# Designing an antibody Fv against ribonuclease VapC

The target is ribonuclease VapC: MKYLLDTNICIYLLKHQPKSVLDRFASCHVGEVAISAITWAELLRGLDKYEPKAEFERLRGLLQVLPFDEKTAVCFGEYMKTANHKANFDTLIACHAKAHQLTLVTNNTKDFERYGVSLENWTQA

The starting Fv, with heavy (HC) and light (LC) chains each numbered sequentially: VH: QVQLVQSGAEVKKPGASVKVSCKAFGYTFTSYGMHWVRQAPGQGLEWVGWIDPNNGNTNYAQKFQGRVTMTRDTSISTAYMELSRLRSDDTAVYYCARLHGPKSLLIVLLYWGQGTMVTVSS VL: DIQMTQSPSSVSASVGDRVTIACRASQSISSYLNWYQQRPGKAPQLLIYAAKYLQSGVPSRFSGSGSGTDFTLTINSLQPEDFATYYCQQGYSDYLTFGGGTKLEIK

The two are predicted to dock like this:
């Protein structure tokens, strides 16, 4: 397992654009790509009840959903002891990737630099 | 280079069976789904089914249920399609085709074998 | 099964012409549509995936569009090597289906 995708990357996959995200995901091997259970919850909140549901179920079958486990919670708690900002979903997802030594895949790497997590932007060719 | 090399042409009588092989080169055989597509002379492409070479799971087009069996031998990176109870309308070129990637929301057939002509004549 | 209806079944055209081929799905397949070119005596070759993206090495005179049920393949400025049969294929279902094909012949 190498990559944790953020919500925006998952939305790009469902929309089939940009091409770089579609192609990069297609090149990954079975078991290499995951999402946080938090990302899964965000996707479910935004799910349309019709065509997006069928595409979403196919995407779900291609991903591993990681529970927000105790070691992630420890990573989050330790980070927040010295943080100079309020926690948000980005904080939780960044700690999830960091605790599992995964590369966080996002279209907004600048917002995640503060967490010291490995980052990739698949929207750039 | 990714390459799929199929077994040679076959001539069969009605009621017989045929087994076509597809040997894979240049990639990890168990990581990509293998599809089978046929084409009768002067006709269009028709999907027969697919196999997951990692676990041996298969799905077949309804038309071929009960007559087709897809298998693989991972030790020699080879997929097989066997069609039984042959009829004259099974005369076709049979292609194996590999998926674009190991993971895909969209099923795309990127690499194709050269085709195997199967002729069924009385 | 998702039925794919392709039209026309054949078209006669000259070098330099613009050709448009239609493909219709019996239900929505979003943008899960691929186009293949098949030259006589050869295996099919992928041209376009996800309705609109050119496969590597495919000339820019080819383009695809559409989503839902209605899709088109367009060839701008037809070249001699483009005389072939073209197939659409839905990749939405685990049970793939192809269009009936469009044979493009030199006029």
């Amino acid at each position: 397992m190498k990559y944790l995708l953020d919500t925006n990357i998952c939305i790009y996959l469902l929309k089939h654009q940009p091409k770089s995200v579609l192609d990069r995901f297609a090149s990954c091997h079975v078991g290499e790509v995951a999402i946080s259970a938090i990302t899964w919850a965000e996707l479910l909140r935004g799910l349309d009840k019709y065509e997006p549901k069928a595409e979403f179920e196919r995407l779900r079958g291609l991903l591993q959903v990681l529970p927000f486990d105790e070691k992630t919670a420890v990573c989050f708690g330790e980070y927040m002891k010295t943080a100079n900002h309020k926690a948000n979903f980005d904080t939780l997802i960044a700690c999830h990737a960091k605790a599992h030594q995964l590369t966080l895949v996002t279209n907004n790497t600048k917002d995640f630099e503060r967490y010291g997590v490995s980052l990739e932007n698949w929207t750039q060719a | 280079q990714v390459q799929l090399v199929q077994s040679g042409a076959e001539v069969k009588k009605p009621g017989a069976s045929v087994k076509v092989s597809c040997k894979a080169f240049g990639y990890t055989f168990t990581s990509y789904g293998m599809h089978w597509v046929r084409q009768a002379p002067g006709q269009g492409l028709e999907w027969v089914g697919w196999i997951d070479p990692n676990n041996g799971n298969t799905n077949y087009a309804q038309k071929f249920q009960g007559r087709v069996t897809m298998t693989r031998d991972t030790s020699i990176s080879t997929a097989y399609m066997e069609l039984s109870r042959l009829r004259s309308d099974d005369t076709a070129v049979y292609y194996c085709a590999r998926l674009h990637g190991p993971k895909s929301l969209l099923i795309v057939l990127l690499y194709w074998g050269q085709g195997t002509m199967v002729t069924v004549s009385s | 099964d998702i039925q794919m209806t392709q039209s026309p079944s054949s078209v006669s055209a000259s070098v330099g012409d613009r050709v448009t081929i239609a493909c219709r799905a019996s239900q929505s397949i979003s943008s899960y549509l691929n186009w293949y070119q098949q030259r006589p005596g050869k295996a099919p070759q992928l041209l376009i995936y996800a309705a609109k993206y050119l496969q590597s090495g495919v000339p820019s005179r080819f383009s695809g569009s559409g989503s839902g049920t209605d899709f088109t393949l367009t060839i701008n400025s037809l070249q001699p090597e483009d005389f072939a049969t073209y197939y659409c294929q839905q990749g939405y279902s685990d049970y793939l289906t192809f269009g009936g094909g469009t044979k493009l012949e030199i006029k």

Every structure and effect on binding described here comes from a computational prediction, and none has been measured.

## The light-chain loops and their CDR-H3 neighbours

What happens when HC S104V and LC S31H enter the starting design? HC Ser104 grazes target Leu62, and LC Ser31 in CDR-L1 hydrogen-bonds to target His16. The pair is predicted to weaken binding, so the starting design remains the incumbent. The candidate cannot be placed reliably on the target; histidine may disrupt the serine's hydrogen bond, but either mutation could be responsible.

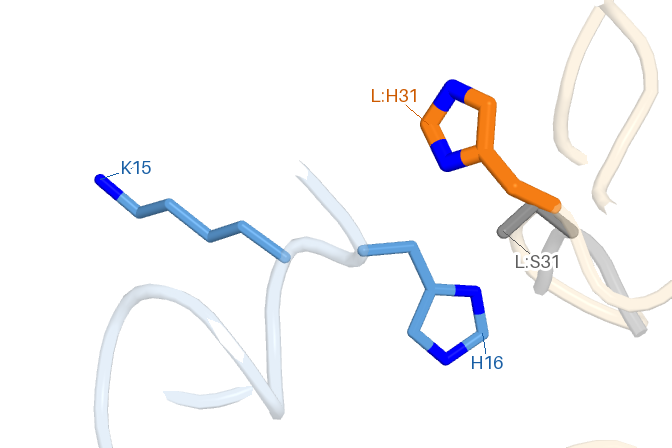
LC S31H beside target Lys15 and His16, with the old side chain gray, the new one orange and target residues blue. Dashes in these pictures mark polar contacts in a single prediction; the text follows the consensus of the predictions, so the two can differ.

How do LC Y53H and Y95R fare? LC Tyr53 in CDR-L2 hydrogen-bonds to the backbone of target His16 and rests against target His16, Lys19 and Leu22, while LC Tyr95 makes no lasting contact. This candidate is predicted to strengthen binding and becomes the incumbent. LC His53 keeps the hydrogen bond and the Lys19 contact, and LC Arg95 stays unengaged. Some packing on target Leu62 and Glu55 is lost elsewhere, so the contacts do not explain the gain.

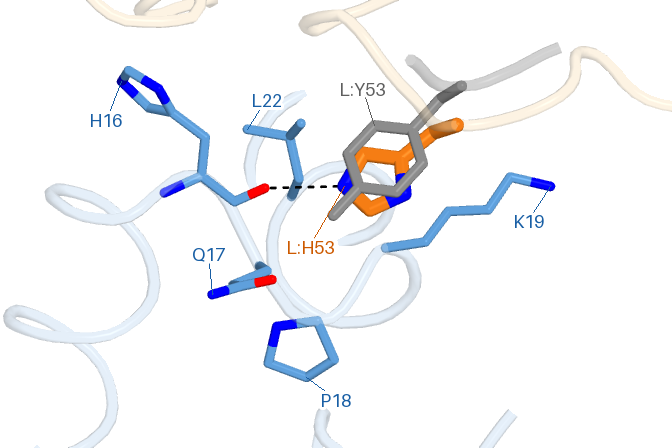
LC Y53H among target His16, Lys19 and Leu22.

What about LC Y32I with Y49F? LC Tyr32 hydrogen-bonds to target His16 and touches target Arg58. LC Tyr49, in the framework, lies against target Lys19 and Leu22 and hydrogen-bonds to target Asp23. Predicted binding is essentially unchanged, and the incumbent stays. Both hydrogen bonds go, but LC Ile32 still meets His16, and LC Phe49 still meets Lys19 and Leu22. Added packing, including HC Leu106 against target His16 and Leu22, may compensate.

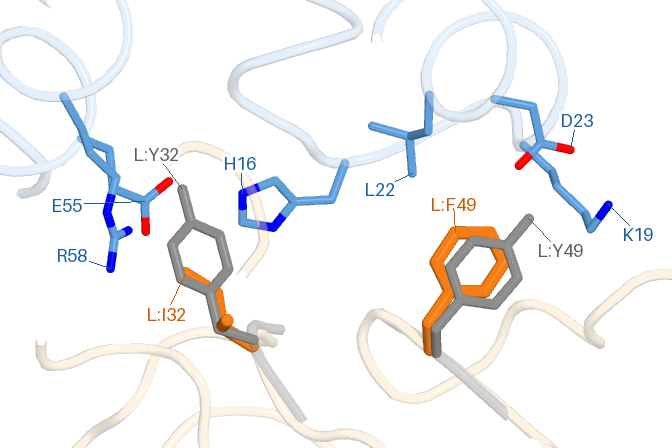
LC Y49F and Y32I with target His16, Lys19, Asp23 and Arg58.

## CDR-H3 and the light-chain flank

What comes of HC G101Y and K103G? In CDR-H3, Gly101 brushes target Ala26, and Lys103 lightly touches target Phe25, Ala26, Cys28, Val30 and Leu62. Together the mutations are predicted to weaken binding greatly, and no dependable structure emerges. Removing one glycine and adding another may change the shape the loop prefers.

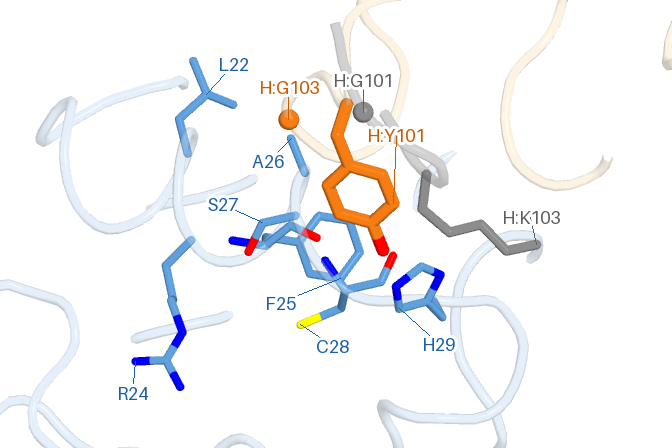
HC G101Y and K103G, overlaid on the earlier design's pose, near target Phe25, Ala26 and Cys28.

Does LC S31N with Y92L make a difference? LC Ser31 hydrogen-bonds to target His16, and the backbone of LC Tyr92 bonds to target Arg58. Binding is predicted to weaken. With the pose uncertain, it is unclear whether either bond survives or which mutation matters more.

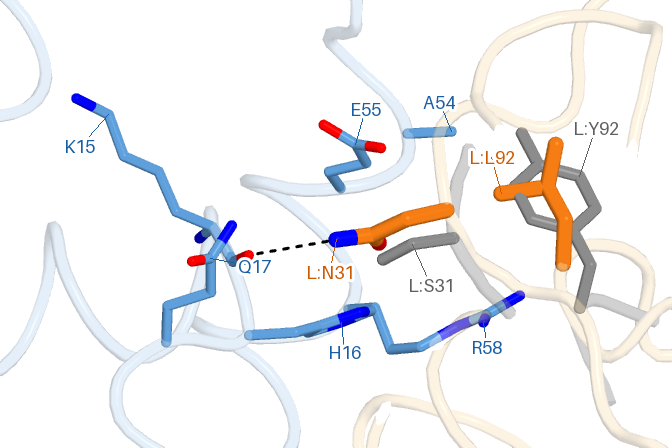
LC S31N and Y92L with target His16, Glu55 and Arg58.

How does the interface respond to HC K103W and LC L54Y? HC Lys103 loosely borders the target patch around Phe25 and Val30, while LC Leu54 bonds through its backbone to target Lys19. The prediction is much weaker binding, without a trustworthy pose. Both replacements are bulky aromatics, and either might crowd its surroundings.

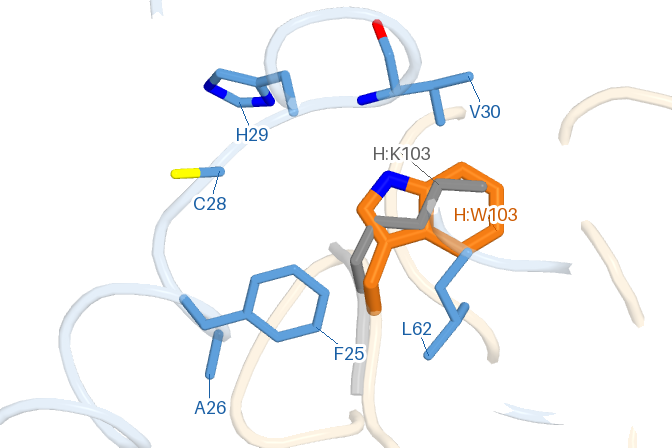
HC K103W near target Phe25, Val30 and Leu62.

What does HC P102E do alone? HC Pro102 sits against target Ser27, Cys28 and His29, where a helix gives way to a loop. The mutation is predicted to weaken binding sharply. New contacts cannot be read with confidence, but a flexible, charged glutamate probably replaces neither proline's compact packing surface nor its restraint on the backbone.

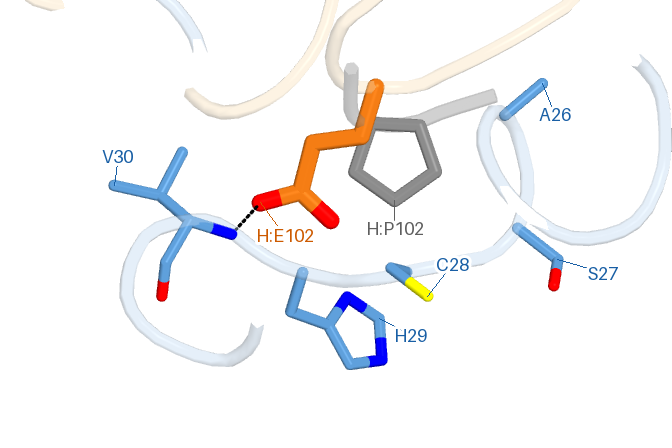
HC P102E beside target Ser27, Cys28 and His29.

And HC K103W by itself? The lysine again has only glancing contacts around target Phe25 and Val30. Tryptophan is predicted to weaken binding severely, so it does not need LC L54Y to cause a large loss. The pose is unresolved, though the rigid double ring may simply be too large for this site.

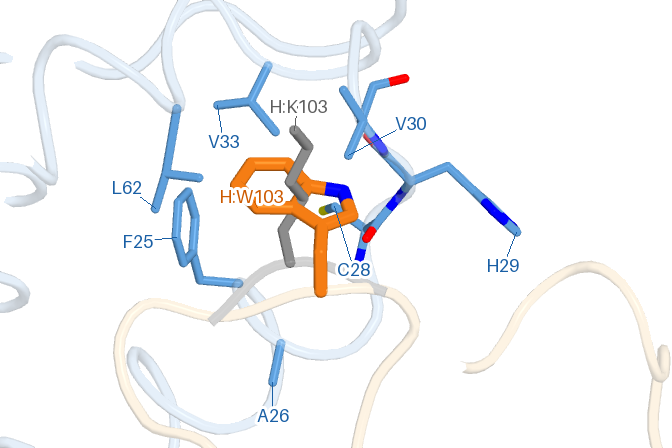
HC K103W with target Phe25, Val30, Val33 and Leu62.

Where do LC Y49H and L54G lead? LC Tyr49 covers target Lys19 and Leu22 and hydrogen-bonds to target Asp23, and the LC Leu54 backbone bonds to target Lys19. This pair is predicted to weaken binding greatly and yields no reliable placement. Since phenylalanine was tolerated at LC 49 in an earlier pair, the lost hydroxyl seems a less likely cause than the smaller, more polar ring or a CDR-L2 loosened by glycine.

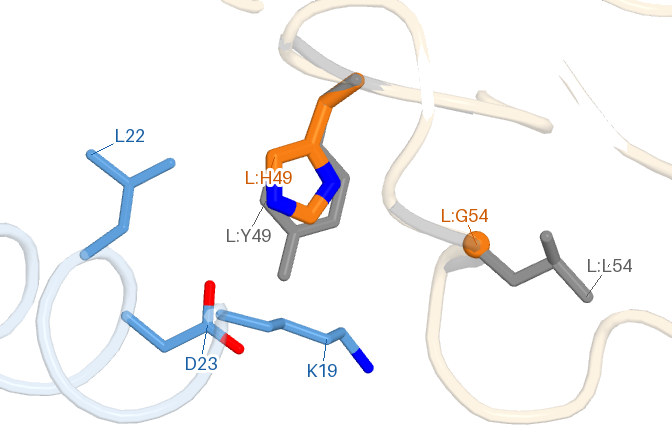
LC Y49H and L54G, overlaid on the earlier design's pose, with target Lys19, Leu22 and Asp23.

## The CDR-H3 tip and CDR-L3

What follows from HC S104P and LC G91D? HC Ser104 only skims target Leu62, as LC Gly91 does target Arg58. The mutations are predicted to strengthen binding, and both are carried forward. HC Pro104 rests on target Ala26, the LC Asp91 backbone hydrogen-bonds to target Arg58, and HC Leu105 reaches target Phe25, although LC Tyr49 leaves target Leu22. Proline may steady the loop and aspartate may suit the nearby positive charge, but this candidate cannot separate their effects.

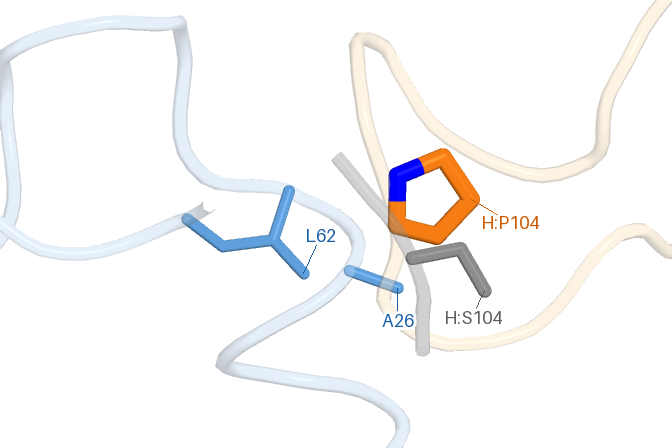
HC S104P with target Ala26 and Leu62.

How does HC K103L compare with this incumbent? Here HC Lys103 leans on target Val30. Leucine is predicted to strengthen binding greatly, giving a new incumbent. It nestles against target Phe25, Cys28, His29 and Val30 and forms a backbone-to-backbone hydrogen bond with target Ala26. LC Tyr49 also gains a hydrogen bond to target Lys19, and LC Ala50 meets target His16. A medium-sized nonpolar side chain probably fits this largely hydrophobic patch, avoiding both lysine's charge and tryptophan's bulk.

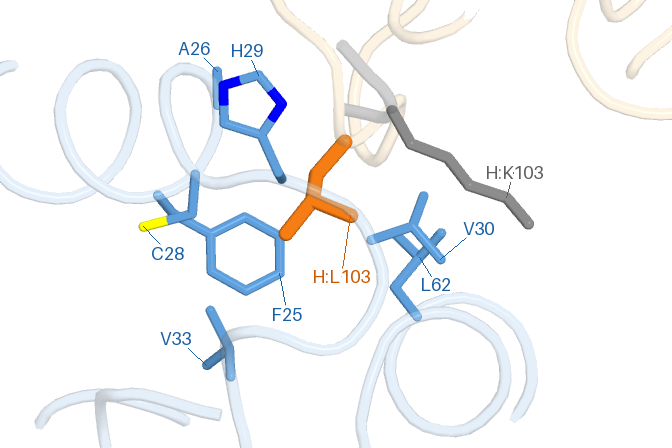
HC K103L among target Phe25, Ala26, Cys28, His29 and Val30.

What is the effect of HC L105K with LC S30H? HC Leu105 lies among target Leu13, Phe25, Leu59 and Leu62, its backbone bonded to target Arg58, while LC Ser30 just reaches target Glu55. Predicted binding weakens drastically, and the complex cannot be modelled with confidence. Burying a charge in that hydrophobic cluster is the likelier cause, although the lysine is not tested alone.

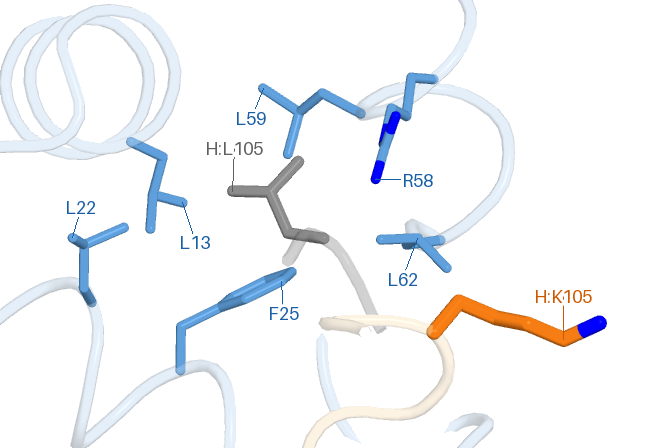
HC L105K, overlaid on the earlier design's pose, with target Leu13, Phe25, Leu59 and Leu62.

What if the only mutation is LC D91I? LC Asp91 hydrogen-bonds through its backbone to target Arg58. Isoleucine is predicted to weaken binding. The bond gives way to a faint contact, and although HC Leu103 and Leu105 gain some packing, contacts with target His16, Lys19 and Leu62 are lost elsewhere. The branched side chain may shift the backbone, or the loss of negative charge near the arginine may matter.

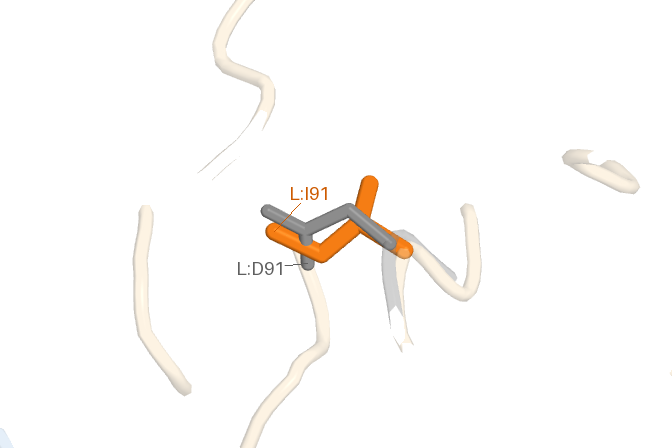
LC D91I, with no target residue close enough to be drawn.

## CDR-L1, CDR-L2 and the patch around target His29

How do LC S30D and S31H behave together? LC Ser30 grazes target Glu55, and LC Ser31 hydrogen-bonds to target His16. The candidate is predicted to weaken binding. LC Asp30 puts a negative charge beside Glu55, LC His31 touches His16 without the hydrogen bond, and HC Leu103 loses its backbone bond to target Ala26. Repulsion and lost hydrogen bonds may both contribute.

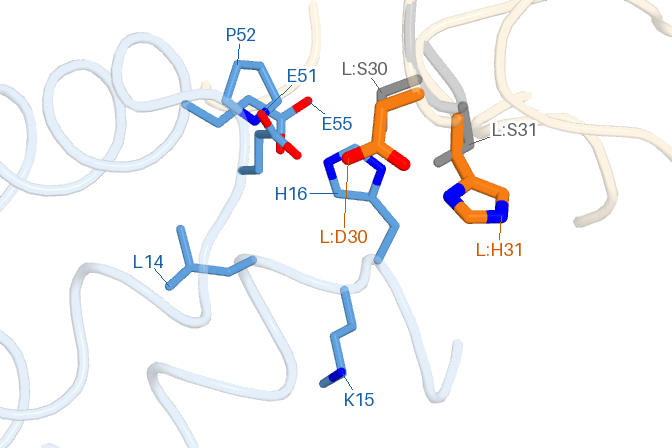
LC S30D and S31H near target His16 and Glu55.

What does pairing HC P102W with LC Y32Q bring? HC Pro102 contacts target Ser27, Cys28 and His29. LC Tyr32 hydrogen-bonds to target His16 and also lies against target Glu55 and Arg58. Binding is predicted to weaken steeply, with no credible pose. The result echoes HC P102E and fits a need for proline, though losing the tyrosine ring could also be costly.

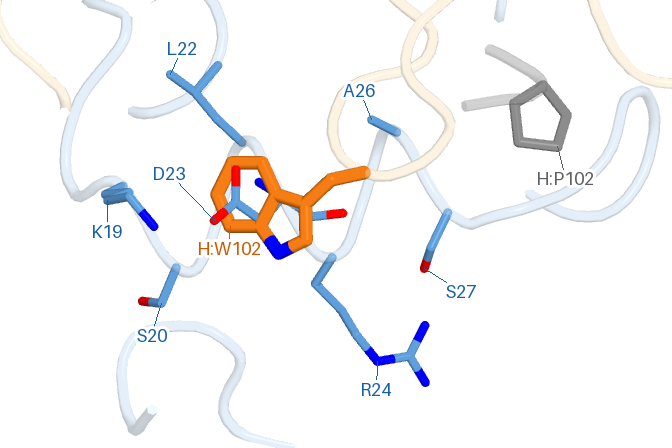
HC P102W, overlaid on the earlier design's pose, near target Asp23, Ala26 and Ser27.

What happens with HC S31L and LC H53E? HC Ser31 in CDR-H1 brushes target His29, while LC His53 bonds to the backbone of target His16 and touches target Lys19. The pair is predicted to weaken binding greatly. HC Leu31 now presses against His29, and LC Glu53 keeps the Lys19 contact but loses the hydrogen bond. Unlike tyrosine or histidine, charged glutamate cannot donate a hydrogen bond, which may explain the loss, though the leucine cannot be ruled out.

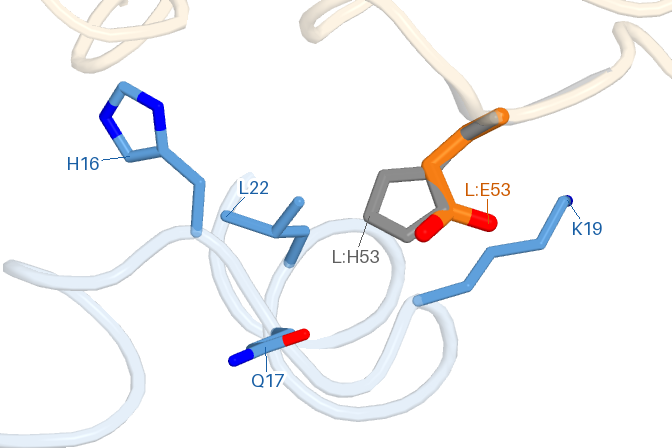
LC H53E with target His16, Gln17, Lys19 and Leu22.

## The whole interface

The best design carries HC K103L and S104P with LC Y53H, G91D and Y95R, and is predicted to bind far more strongly than the start: VH: QVQLVQSGAEVKKPGASVKVSCKAFGYTFTSYGMHWVRQAPGQGLEWVGWIDPNNGNTNYAQKFQGRVTMTRDTSISTAYMELSRLRSDDTAVYYCARLHGPLPLLIVLLYWGQGTMVTVSS VL: DIQMTQSPSSVSASVGDRVTIACRASQSISSYLNWYQQRPGKAPQLLIYAAKHLQSGVPSRFSGSGSGTDFTLTINSLQPEDFATYYCQQDYSDRLTFGGGTKLEIK

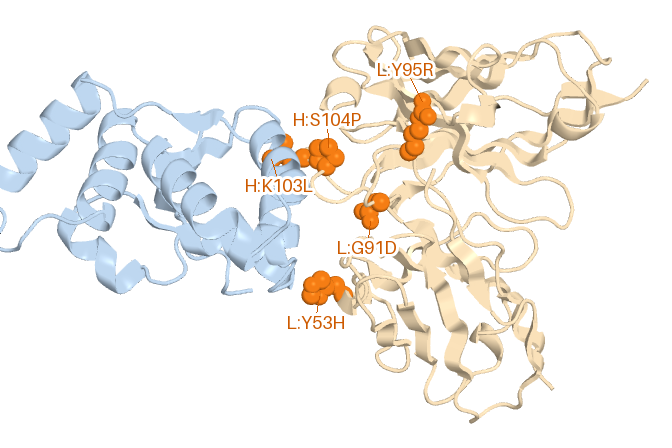
The final complex, with the target pale blue, the binder pale orange and side chains that differ from the start as orange spheres.

The predictions favor a compact, nonpolar CDR-H3 tip. HC Pro102 covers target Ser27 to His29, HC Leu103 fits beside target Phe25 and Val30, and HC Leu105 occupies the cluster of target Leu13, Phe25, Leu59 and Leu62. Single mutations make the case clearest for HC 102 and 103. HC Pro104, which ends up against target Leu62, is supported only as part of a pair.

On the light chain, the predictions favor polar partners: serine at LC 31 and a hydrogen-bond donor such as histidine at LC 53 for target His16, and aspartate over isoleucine at LC 91 near target Arg58. At LC 32 and 49, packing appears to matter more than the tyrosine hydroxyls.

They disfavor charged residues or tryptophan in the CDR-H3 tip and, less certainly because these mutations came in pairs, a larger residue at LC 31, glutamate at LC 53 and an acidic side chain beside target Glu55.